Reshaping a nanobody interface on a plant protein kinase

An aspartate on a helix, with leucines and an isoleucine close by, was the most distinctive residue of this site: a charged hydrogen-bond acceptor beside a hydrophobic patch. The target was a protein kinase domain-containing protein from Mesangiospermae, and the sequence may represent only one domain of it. All the structures and binding outcomes described here came from computation, and none was measured.

Target sequence: MQSGRATAKTDVYSFGVLILEIVSGKRPTDSSFIEKGLNIVGWLNLLVAENRRREIVDPHCEGVQPSSLDSLLLLAIQCVSSIPEDRPTMHRVVQIMESEVTTPCPIDFYDSN

Starting nanobody (VHH): EVQLVESGGGVVQPGGSLRLSCAASGFSFEFFYASWVRQAPGKGPEWVSSISGILDTILYADSVKGRFTISRDNSKNTLYLQMNSLRPEDTALYYCARDVLGPLRARRGEGFDHSSQGTLVTVSS

A model of the two together, with the target as the first chain:
């Protein structure tokens, strides 16, 4: 049985996955990782392990401030940590988004409410 | 346990150079912004520079731009600050810090959850 704290960390993880999809321009079914038997988090971990982390970023994110893009990627990576206790709280997530992220990626964005 | 240990401080003449190092344990620099901060005698802390671990976004304070270079070696989990063309006003205690919020807040002295103890850099004629 998950506690309310565990549920909050699960919500943070889901947010991290959404950010990765936006920044990478990849759908959950993208052939880049599905053919390898991976999900987007597994694909991220593979690229990091192979020192190919710049390949995470969709080339069509032109015009995004580099520090905003870096902040989004760092936030997403922390949110999808395999250790729930290492994930940020949603309060910290909001702080980073408000202070460090100035422009969204131009790729289609899922509706957020 | 998160630890940051810096080294490389010392006494140099004006125009000289020093290279500071900051070794991290208990976490990887490549997943955080990392910053150098300095505190001159009788003054408050001054942010010097930040670097990100993913895309290597780098920012410098205007007072050091063109003279200092921040860098990172992920294989050694170590942050560096190459300080060239040193001036007497660069005299300060220098420390590195892990930044959990980002460089725009770091420039205002916010978001550091772990810092090293500091190494003294003295620039004297």
């Amino acid at each position: 049985m998950q506690s309310g704290r565990a549920t909050a960390k699960t919500d943070v993880y889901s947010f991290g996955v959404l950010i990765l999809e936006i920044v990478s321009g990849k759908r959950p079914t993208d052939s880049s990782f599905i053919e390898k038997g991976l999900n987007i988090v597994g694909w991220l971990n593979l690229l990091v392990a192979e020192n190919r982390r710049r390949e995470i970023v969709d080339p069509h994110c032109e015009g995004v401030q580099p520090s905003s893009l870096d902040s989004l990627l760092l936030l997403a990576i922390q949110c999808v940590s395999s250790i729930p206790e290492d994930r940020p709280t949603m309060h910290r997530v909001v702080q980073i988004m408000e202070s460090e992220v100035t422009t969204p990626c131009p790729i289609d964005f899922y509706d957020s409410n | 346990e998160v630890q940051l240990v810096e080294s490389g401080g010392g006494v140099v003449q004006p125009g000289g150079s020093l290279r500071l190092s900051c070794a991290a344990s208990g976490f990887s620099f490549e997943f955080f912004y990392a910053s150098w901060v300095r505190q001159a005698p009788g003054k408050g802390p001054e942010w010097v520079s930040s670097i990100s671990g993913i895309l290597d976004t780098i920012l410098y304070a205007d007072s050091v731009k063109g003279r200092f270079t921040i860098s990172r070696d992920n294989s050694k989990n170590t942050l560096y600050l190459q300080m060239n063309s040193l001036r007497p006003e660069d005299t300060a205690l220098y420390y590195c810090a892990r930044d959990v919020l980002g460089p725009l807040r770091a420039r205002r002295g916010e978001g550091f959850d772990h810092s090293s103890q500091g190494t003294l850099v003295t620039v004297s004629s």

Residues are numbered sequentially along each chain, without an antibody numbering scheme. In the starting model, the binder's CDR2 gathered around that aspartate, target D70, with hydrogen bonds from S52, T57 and the backbone of L55. Binder I54 and L55 covered the patch around target L73. In CDR1, F31 lay against target V48 and I77, while CDR3 ran along the target helix from R92 to E100. Each candidate was made by substitutions in the reference, meaning the best binder so far, and was compared with it.

The first candidate, Y33→A + I54→L + R105→S, was predicted to be harmful. Binder Y33 had rested on target S71 and L74 and hydrogen-bonded to S71 and the S67 backbone, whereas alanine only grazed L74. Leucine at 54 kept the packing partners of isoleucine, and serine at 105 still bonded to target S99 and E100 but no longer packed on S99. Binder T57 also lost its bond to the target P66 backbone. No single substitution could be blamed.

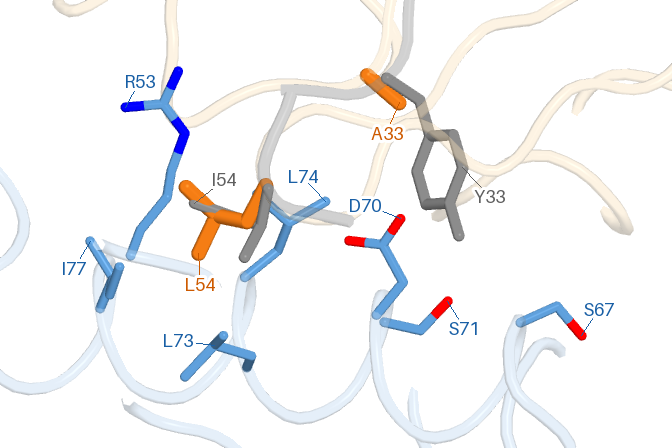
I54→L and Y33→A, with old side chains in gray, new ones in orange, and target residues including S67, S71, L74 and I77 in blue. Throughout, dashed lines are the polar contacts of just the one model drawn; the description keeps to bonds found in a majority of the models.

E30→D + V100→T was expected to reduce affinity. The shorter acid at binder position 30 preserved the salt bridge to target R53, but binder I54 and L55 lost their packing on target R53 and R54, respectively. Valine at 100 had leaned on target R92, which threonine hardly reached. Even conservative exchanges may have loosened the fit around them.

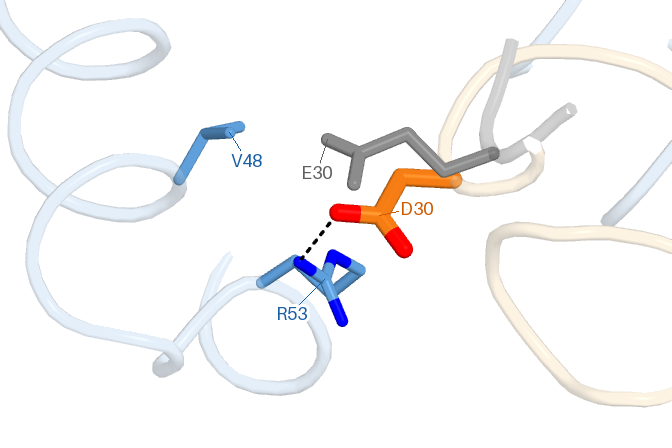
E30→D beside target V48 and R53.

With F32→Y + L101→I + L104→E, predicted binding was improved. Leucine at 101 had packed only on target Q95, while isoleucine also met R92, I96 and E100. Glutamate at 104 kept the backbone hydrogen bond to target E100 and added packing on S99, although binder R105 lost its bond to that serine. Position 32 remained marginal. Broader coverage of the helix was a plausible reason for the gain, and this candidate became the reference.

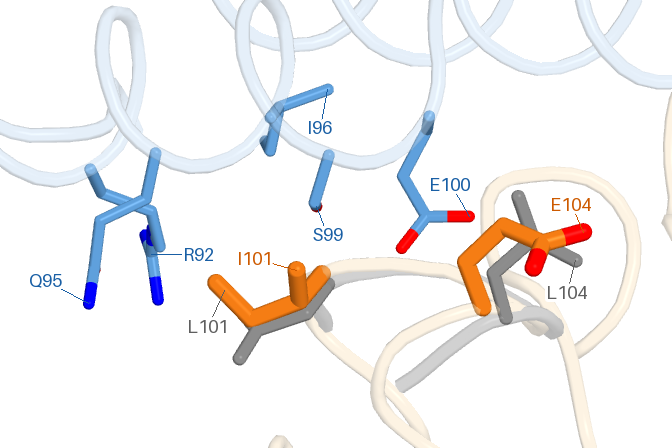
L101→I and L104→E with target R92, Q95, I96, S99 and E100.

Y33→G + S52→V was predicted to be advantageous. Glycine gave up the tyrosine's hydrogen bonds, and valine packed on target D70 and S71 without the serine's bond to D70. However, the backbones of binder G53 and I54 now bonded to that aspartate. Backbone NH groups are good partners for a carboxylate, and removing the bulky ring may have let CDR2 settle around it. Both substitutions were carried forward, despite the loss of a salt bridge between binder D56 and target R54.

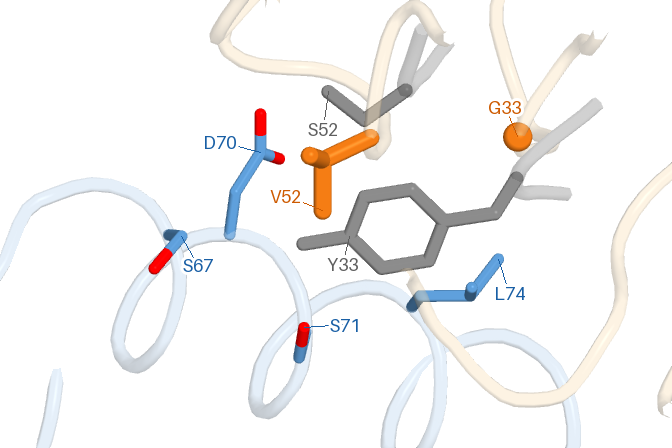
S52→V and Y33→G near target S67, D70, S71 and L74.

F29→L + V52→S left predicted binding essentially unchanged. Neither residue at 29 made lasting contact with the target. Serine at 52 recovered its hydrogen bond to target D70, while the backbone bonds from binder G53 and I54 disappeared, perhaps an even trade. This hinted that the preceding gain had not depended on valine alone. The reference kept F29 and V52.

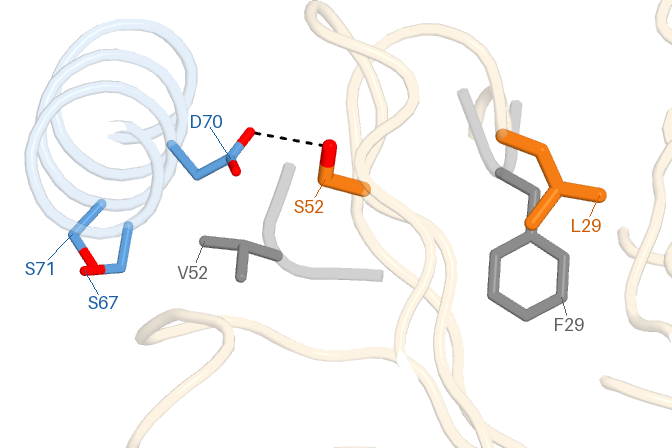
V52→S and F29→L, shown with target S67, D70 and S71.

E30→D + V52→S + V100→Y was predicted to be damaging. This time aspartate at 30 failed to hold the salt bridge to target R53. Serine at 52 again bonded to target D70 as the backbones of binder G53 and I54 let go. Tyrosine at 100 gained a hydrogen bond to target R92 but lost the valine's packing on Q78. Since serine had just appeared harmless, positions 30 and 100 were the likelier causes.

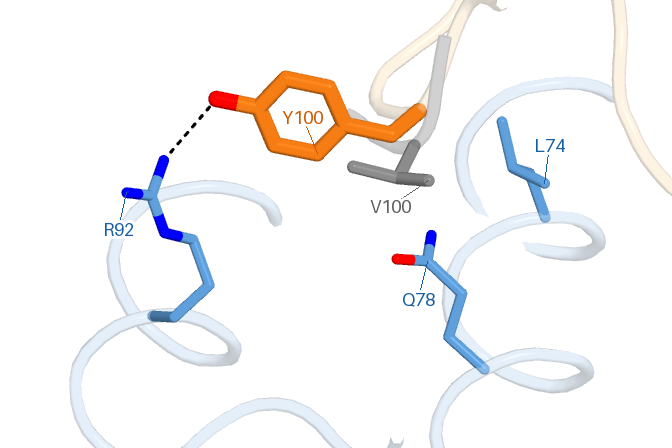
V100→Y among target L74, Q78 and R92.

The candidate F31→Y + V100→T + I101→F was expected to enhance affinity. Tyrosine at 31 kept the ring against target V48 and I77 and added a hydrogen bond to N45. Threonine at 100, similar in shape to valine, retained the packing and backbone bond at target Q78 and added a bond to R92. Phenylalanine at 101 lay across target Q95, I96, S99 and E100, where isoleucine had been contacting R92, I96 and E100.

Adding hydroxyl groups without sacrificing packing probably helped, though the effects were not separated. V100→T had earlier been part of a losing pair, in which it made no bond to target R92, so its contacts seemed to depend on its surroundings. All three substitutions entered the reference.

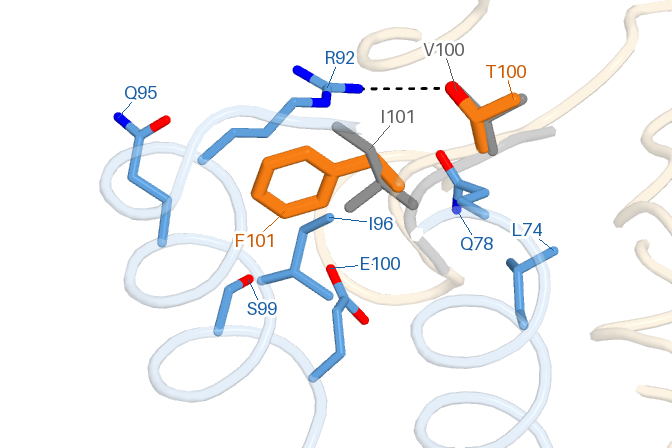
I101→F and V100→T with target Q78, R92, Q95, I96, S99 and E100.

Predicted binding was sharply reduced by V52→N + T100→N. Asparagine at 52 packed on target D70 without bonding to it, and binder G53 lost its backbone bond there. Asparagine at 100 left target Q78 and engaged only R92, while binder F101 shifted toward that arginine and away from target S99 and E100. The longer polar side chains may have unseated both loops.

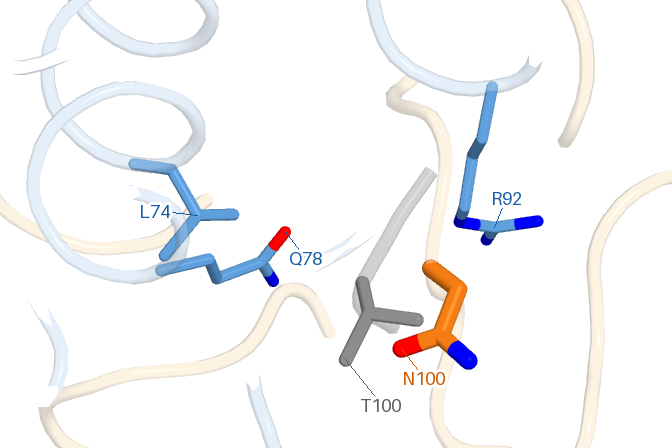
T100→N beside target L74, Q78 and R92.

L55→F + D99→S + R105→Q was predicted to be severely damaging. Binder L55 had fitted among target V57, L69, D70 and L73, a space where a rigid ring might be too bulky. Binder D99 had only brushed target L74, and binder R105 had bonded to target E100 through its backbone. The candidate could not be placed reliably on the target, so there were no new contacts to test that explanation.

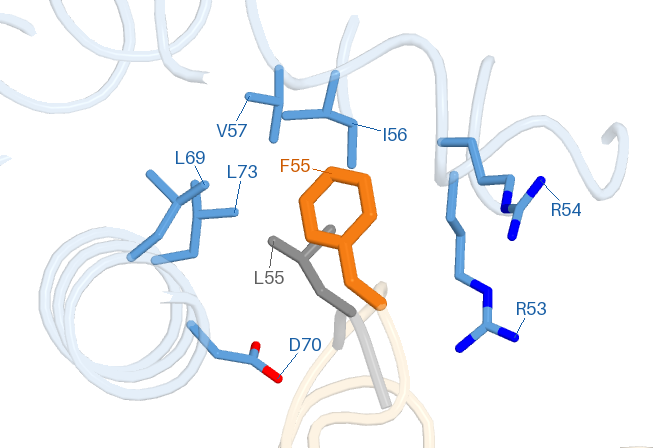
L55→F laid onto the reference's pose, among target residues including V57, L69, D70 and L73.

G33→S + I54→L + F101→Y was expected to reduce affinity greatly. Serine at 33, like glycine, scarcely met target L74. Leucine at 54 kept the backbone bonds but exchanged packing on target R53 for V48, which binder E30 no longer touched. Tyrosine at 101 hydrogen-bonded to target Q95 and packed on R92 and I96, leaving S99 and E100. Here an added hydroxyl came with displaced packing, which may have contributed to the loss.

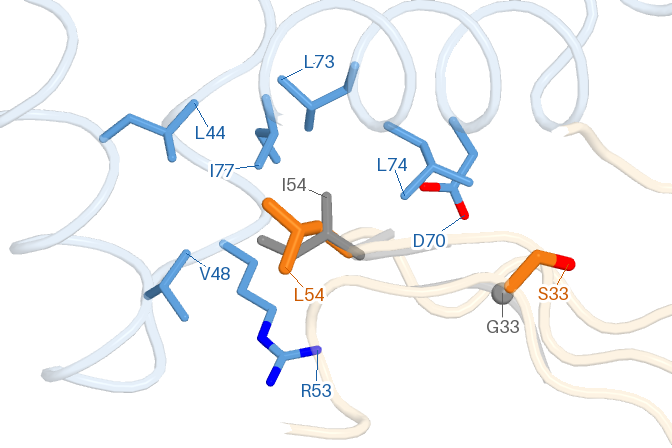
I54→L and G33→S near target V48, R53, L73, L74 and I77.

The combination G53→S + I58→P + F101→L was predicted to be very harmful. Serine at 53 lost the glycine's backbone bond to target D70, and leucine at 101 reached only target R92 and Q95. Position 58 had no stable contact before or after, but proline restricts the backbone and could have distorted CDR2. The changes extended to CDR1, where Y31 lost its hold on target N45 and V48.

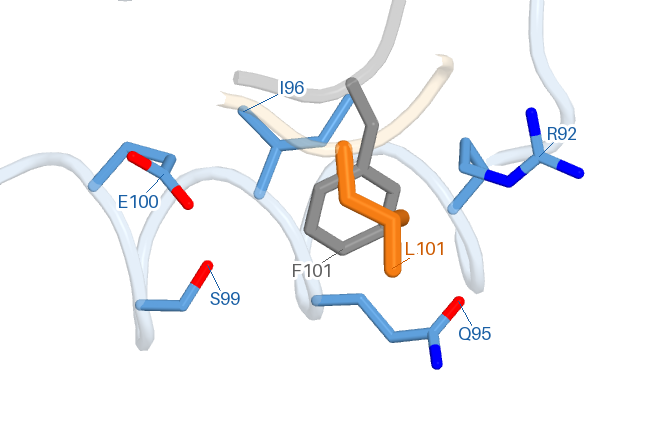
F101→L against target R92, Q95, I96, S99 and E100.

For V52→A + F101→H, predicted binding was greatly reduced. In the reference, valine had packed on target D70 and phenylalanine on the helix around target I96. Alanine offered less surface and histidine a smaller, more polar ring, so both contacts may have weakened. This remained conjecture, because no dependable arrangement of the complex emerged.

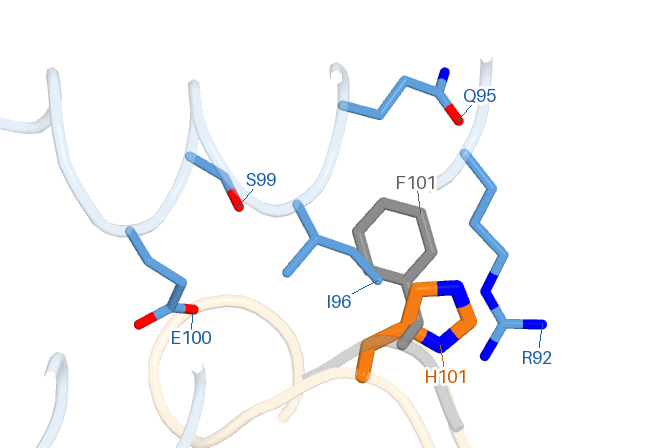
F101→H with target R92, Q95, I96, S99 and E100.

V52→Q + F101→M + G111→P was expected to reduce affinity. Glutamine at 52 made new hydrogen bonds to target S67 and S71, but binder G53 lost its bond to target D70. Flexible methionine at 101 only skimmed the surface the ring had covered, and binder T100 lost its bond to target R92. Proline at framework position 111 gave up a faint contact with that arginine. The new polar contacts apparently did not repay these losses.

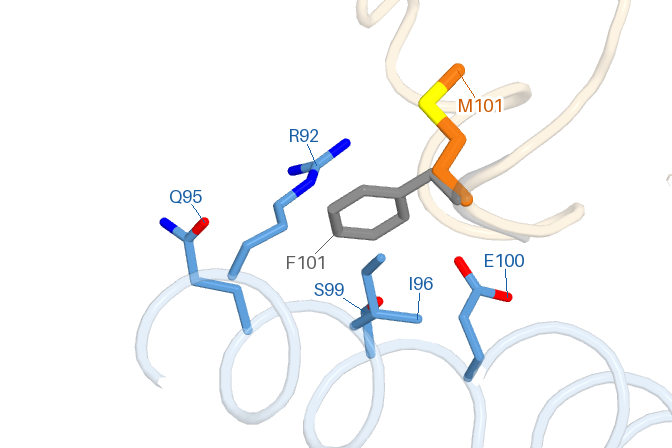
F101→M alongside target R92, Q95, I96, S99 and E100.

The pair V52→S + F101→L was predicted to be harmful. Serine bonded to target D70, but the backbones of binder G53, I54 and L55 all released it. Leucine at 101 gained a backbone bond to target S71, yet kept only I96 of the ring's packing partners. Because V52→S had been tolerated in an earlier reference, suspicion fell on the loss of phenylalanine, though the loosened CDR2 could also have mattered.

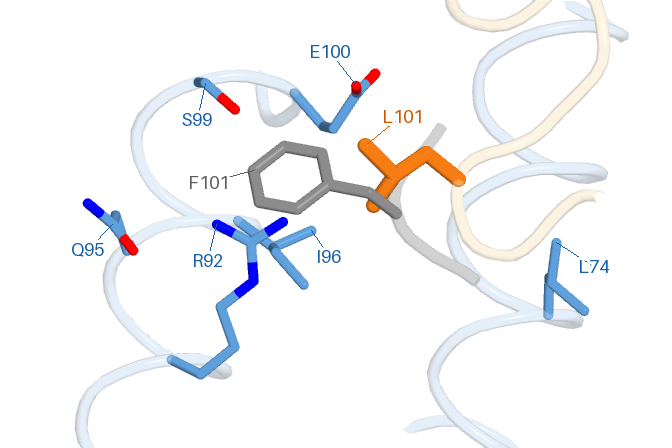
F101→L near target L74, R92, Q95, I96, S99 and E100.

Y31→F + T100→G + P103→L was predicted to be highly damaging. It removed the hydroxyl groups at 31 and 100, whose residues had bonded to target N45 and R92, respectively. Binder P103 had made little contact, but replacing a proline and introducing a glycine nearby could have left CDR3 too flexible. The modelled complex was too uncertain to tell these possibilities apart.

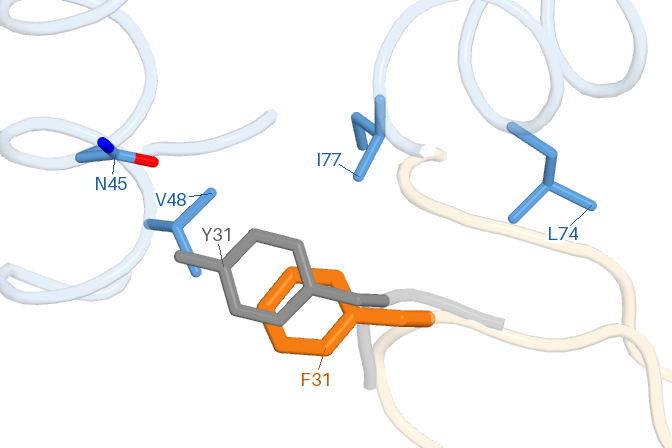
Y31→F beside target N45, V48, L74 and I77.

With Y31→N + L55→T + R105→P, predicted binding was again much reduced. Small polar residues replaced the ring on target V48 and I77 and the leucine against target V57, L69 and L73. Proline, lacking a backbone NH, might also have prevented the bond from binder position 105 to target E100. Lost hydrophobic packing was a reasonable guess, but no trustworthy binding geometry was available to support it.

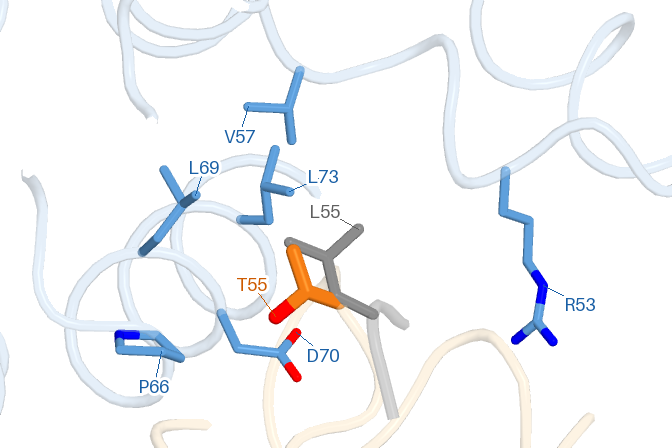
L55→T superimposed on the reference's pose, with target V57, P66, L69, D70 and L73.

F101→P + P103→S + E104→A was expected to reduce affinity substantially. Proline at 101 packed on target L74, L75, Q78 and I96, leaving much of the helix face that phenylalanine had covered. Serine at 103 gained hydrogen bonds to target E100, but the backbone bonds from binder positions 104 and 105 were lost, as was that from binder T100 to target Q78. Moving the proline had probably changed the path of CDR3.

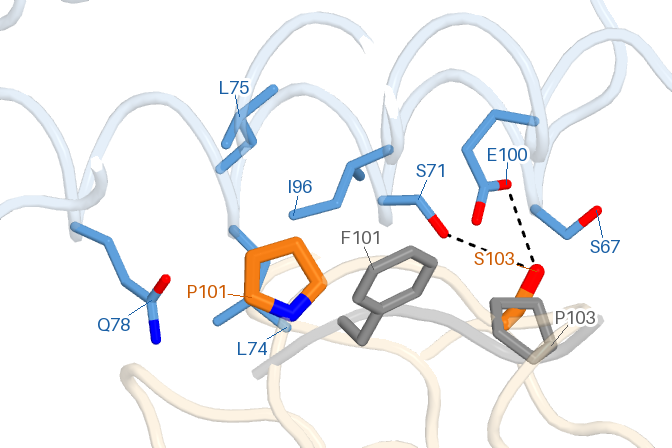
F101→P and P103→S among target L74, L75, Q78, I96 and E100.

Y31→V + T57→Y + F101→R was predicted to be strongly harmful. Valine at 31 could not reproduce the tyrosine's bond to target N45. Binder T57 had nestled against target P66, S67 and D70, where tyrosine may have been too large, and arginine at 101 would have brought a positive charge near target R92. With no credible placement of this candidate, these reasons rested on the old contacts alone.

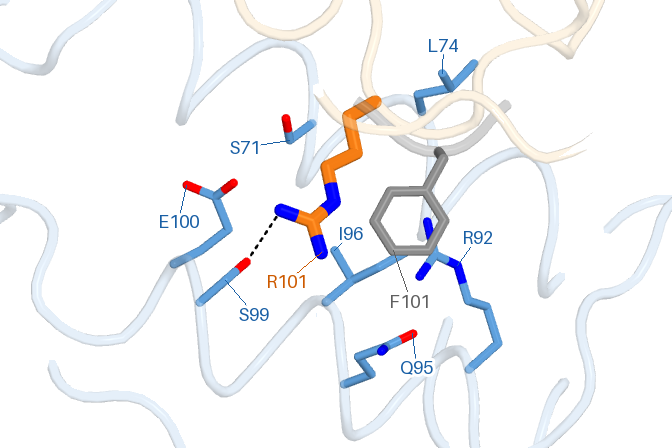
F101→R with target residues including R92, Q95, I96, S99 and E100.

The best design overall was the reference established by F31→Y + V100→T + I101→F, and its predicted binding was greatly improved over the start. Relative to the starting nanobody, it carried F31→Y + F32→Y + Y33→G + S52→V + V100→T + L101→F + L104→E.

Final nanobody: EVQLVESGGGVVQPGGSLRLSCAASGFSFEYYGASWVRQAPGKGPEWVSSIVGILDTILYADSVKGRFTISRDNSKNTLYLQMNSLRPEDTALYYCARDTFGPERARRGEGFDHSSQGTLVTVSS

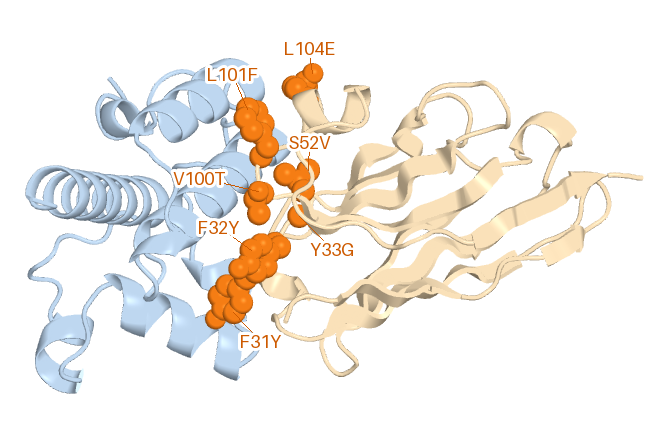
The whole final complex, with the target in pale blue, the binder in pale orange and side chains that differ from the start as orange spheres.

The predictions favored a binder whose CDR2 wrapped target D70 in backbone hydrogen bonds from G53 through T57, supported by the T57 hydroxyl. Beside these, the aliphatic binder residues I54 and L55 covered target V57, L69, L73 and I77. Glycine at binder position 33 with valine at 52 suited this arrangement, although serine at 52 was tolerated in one setting. Elsewhere, the favored side chains combined packing with a hydrogen bond: tyrosine at 31 for target V48, I77 and N45, and threonine at 100 for target Q78 and R92. Phenylalanine at 101 covered the helix around target I96, while the backbones of binder positions 104 and 105 held target E100.

The predictions disfavored every candidate that replaced binder F101, I54 or L55, shortened E30, or added or moved a proline, although each of those changes came with others. Above all, they argued against gaining a side-chain hydrogen bond at the cost of established packing or of the backbone bonds to target D70 and E100.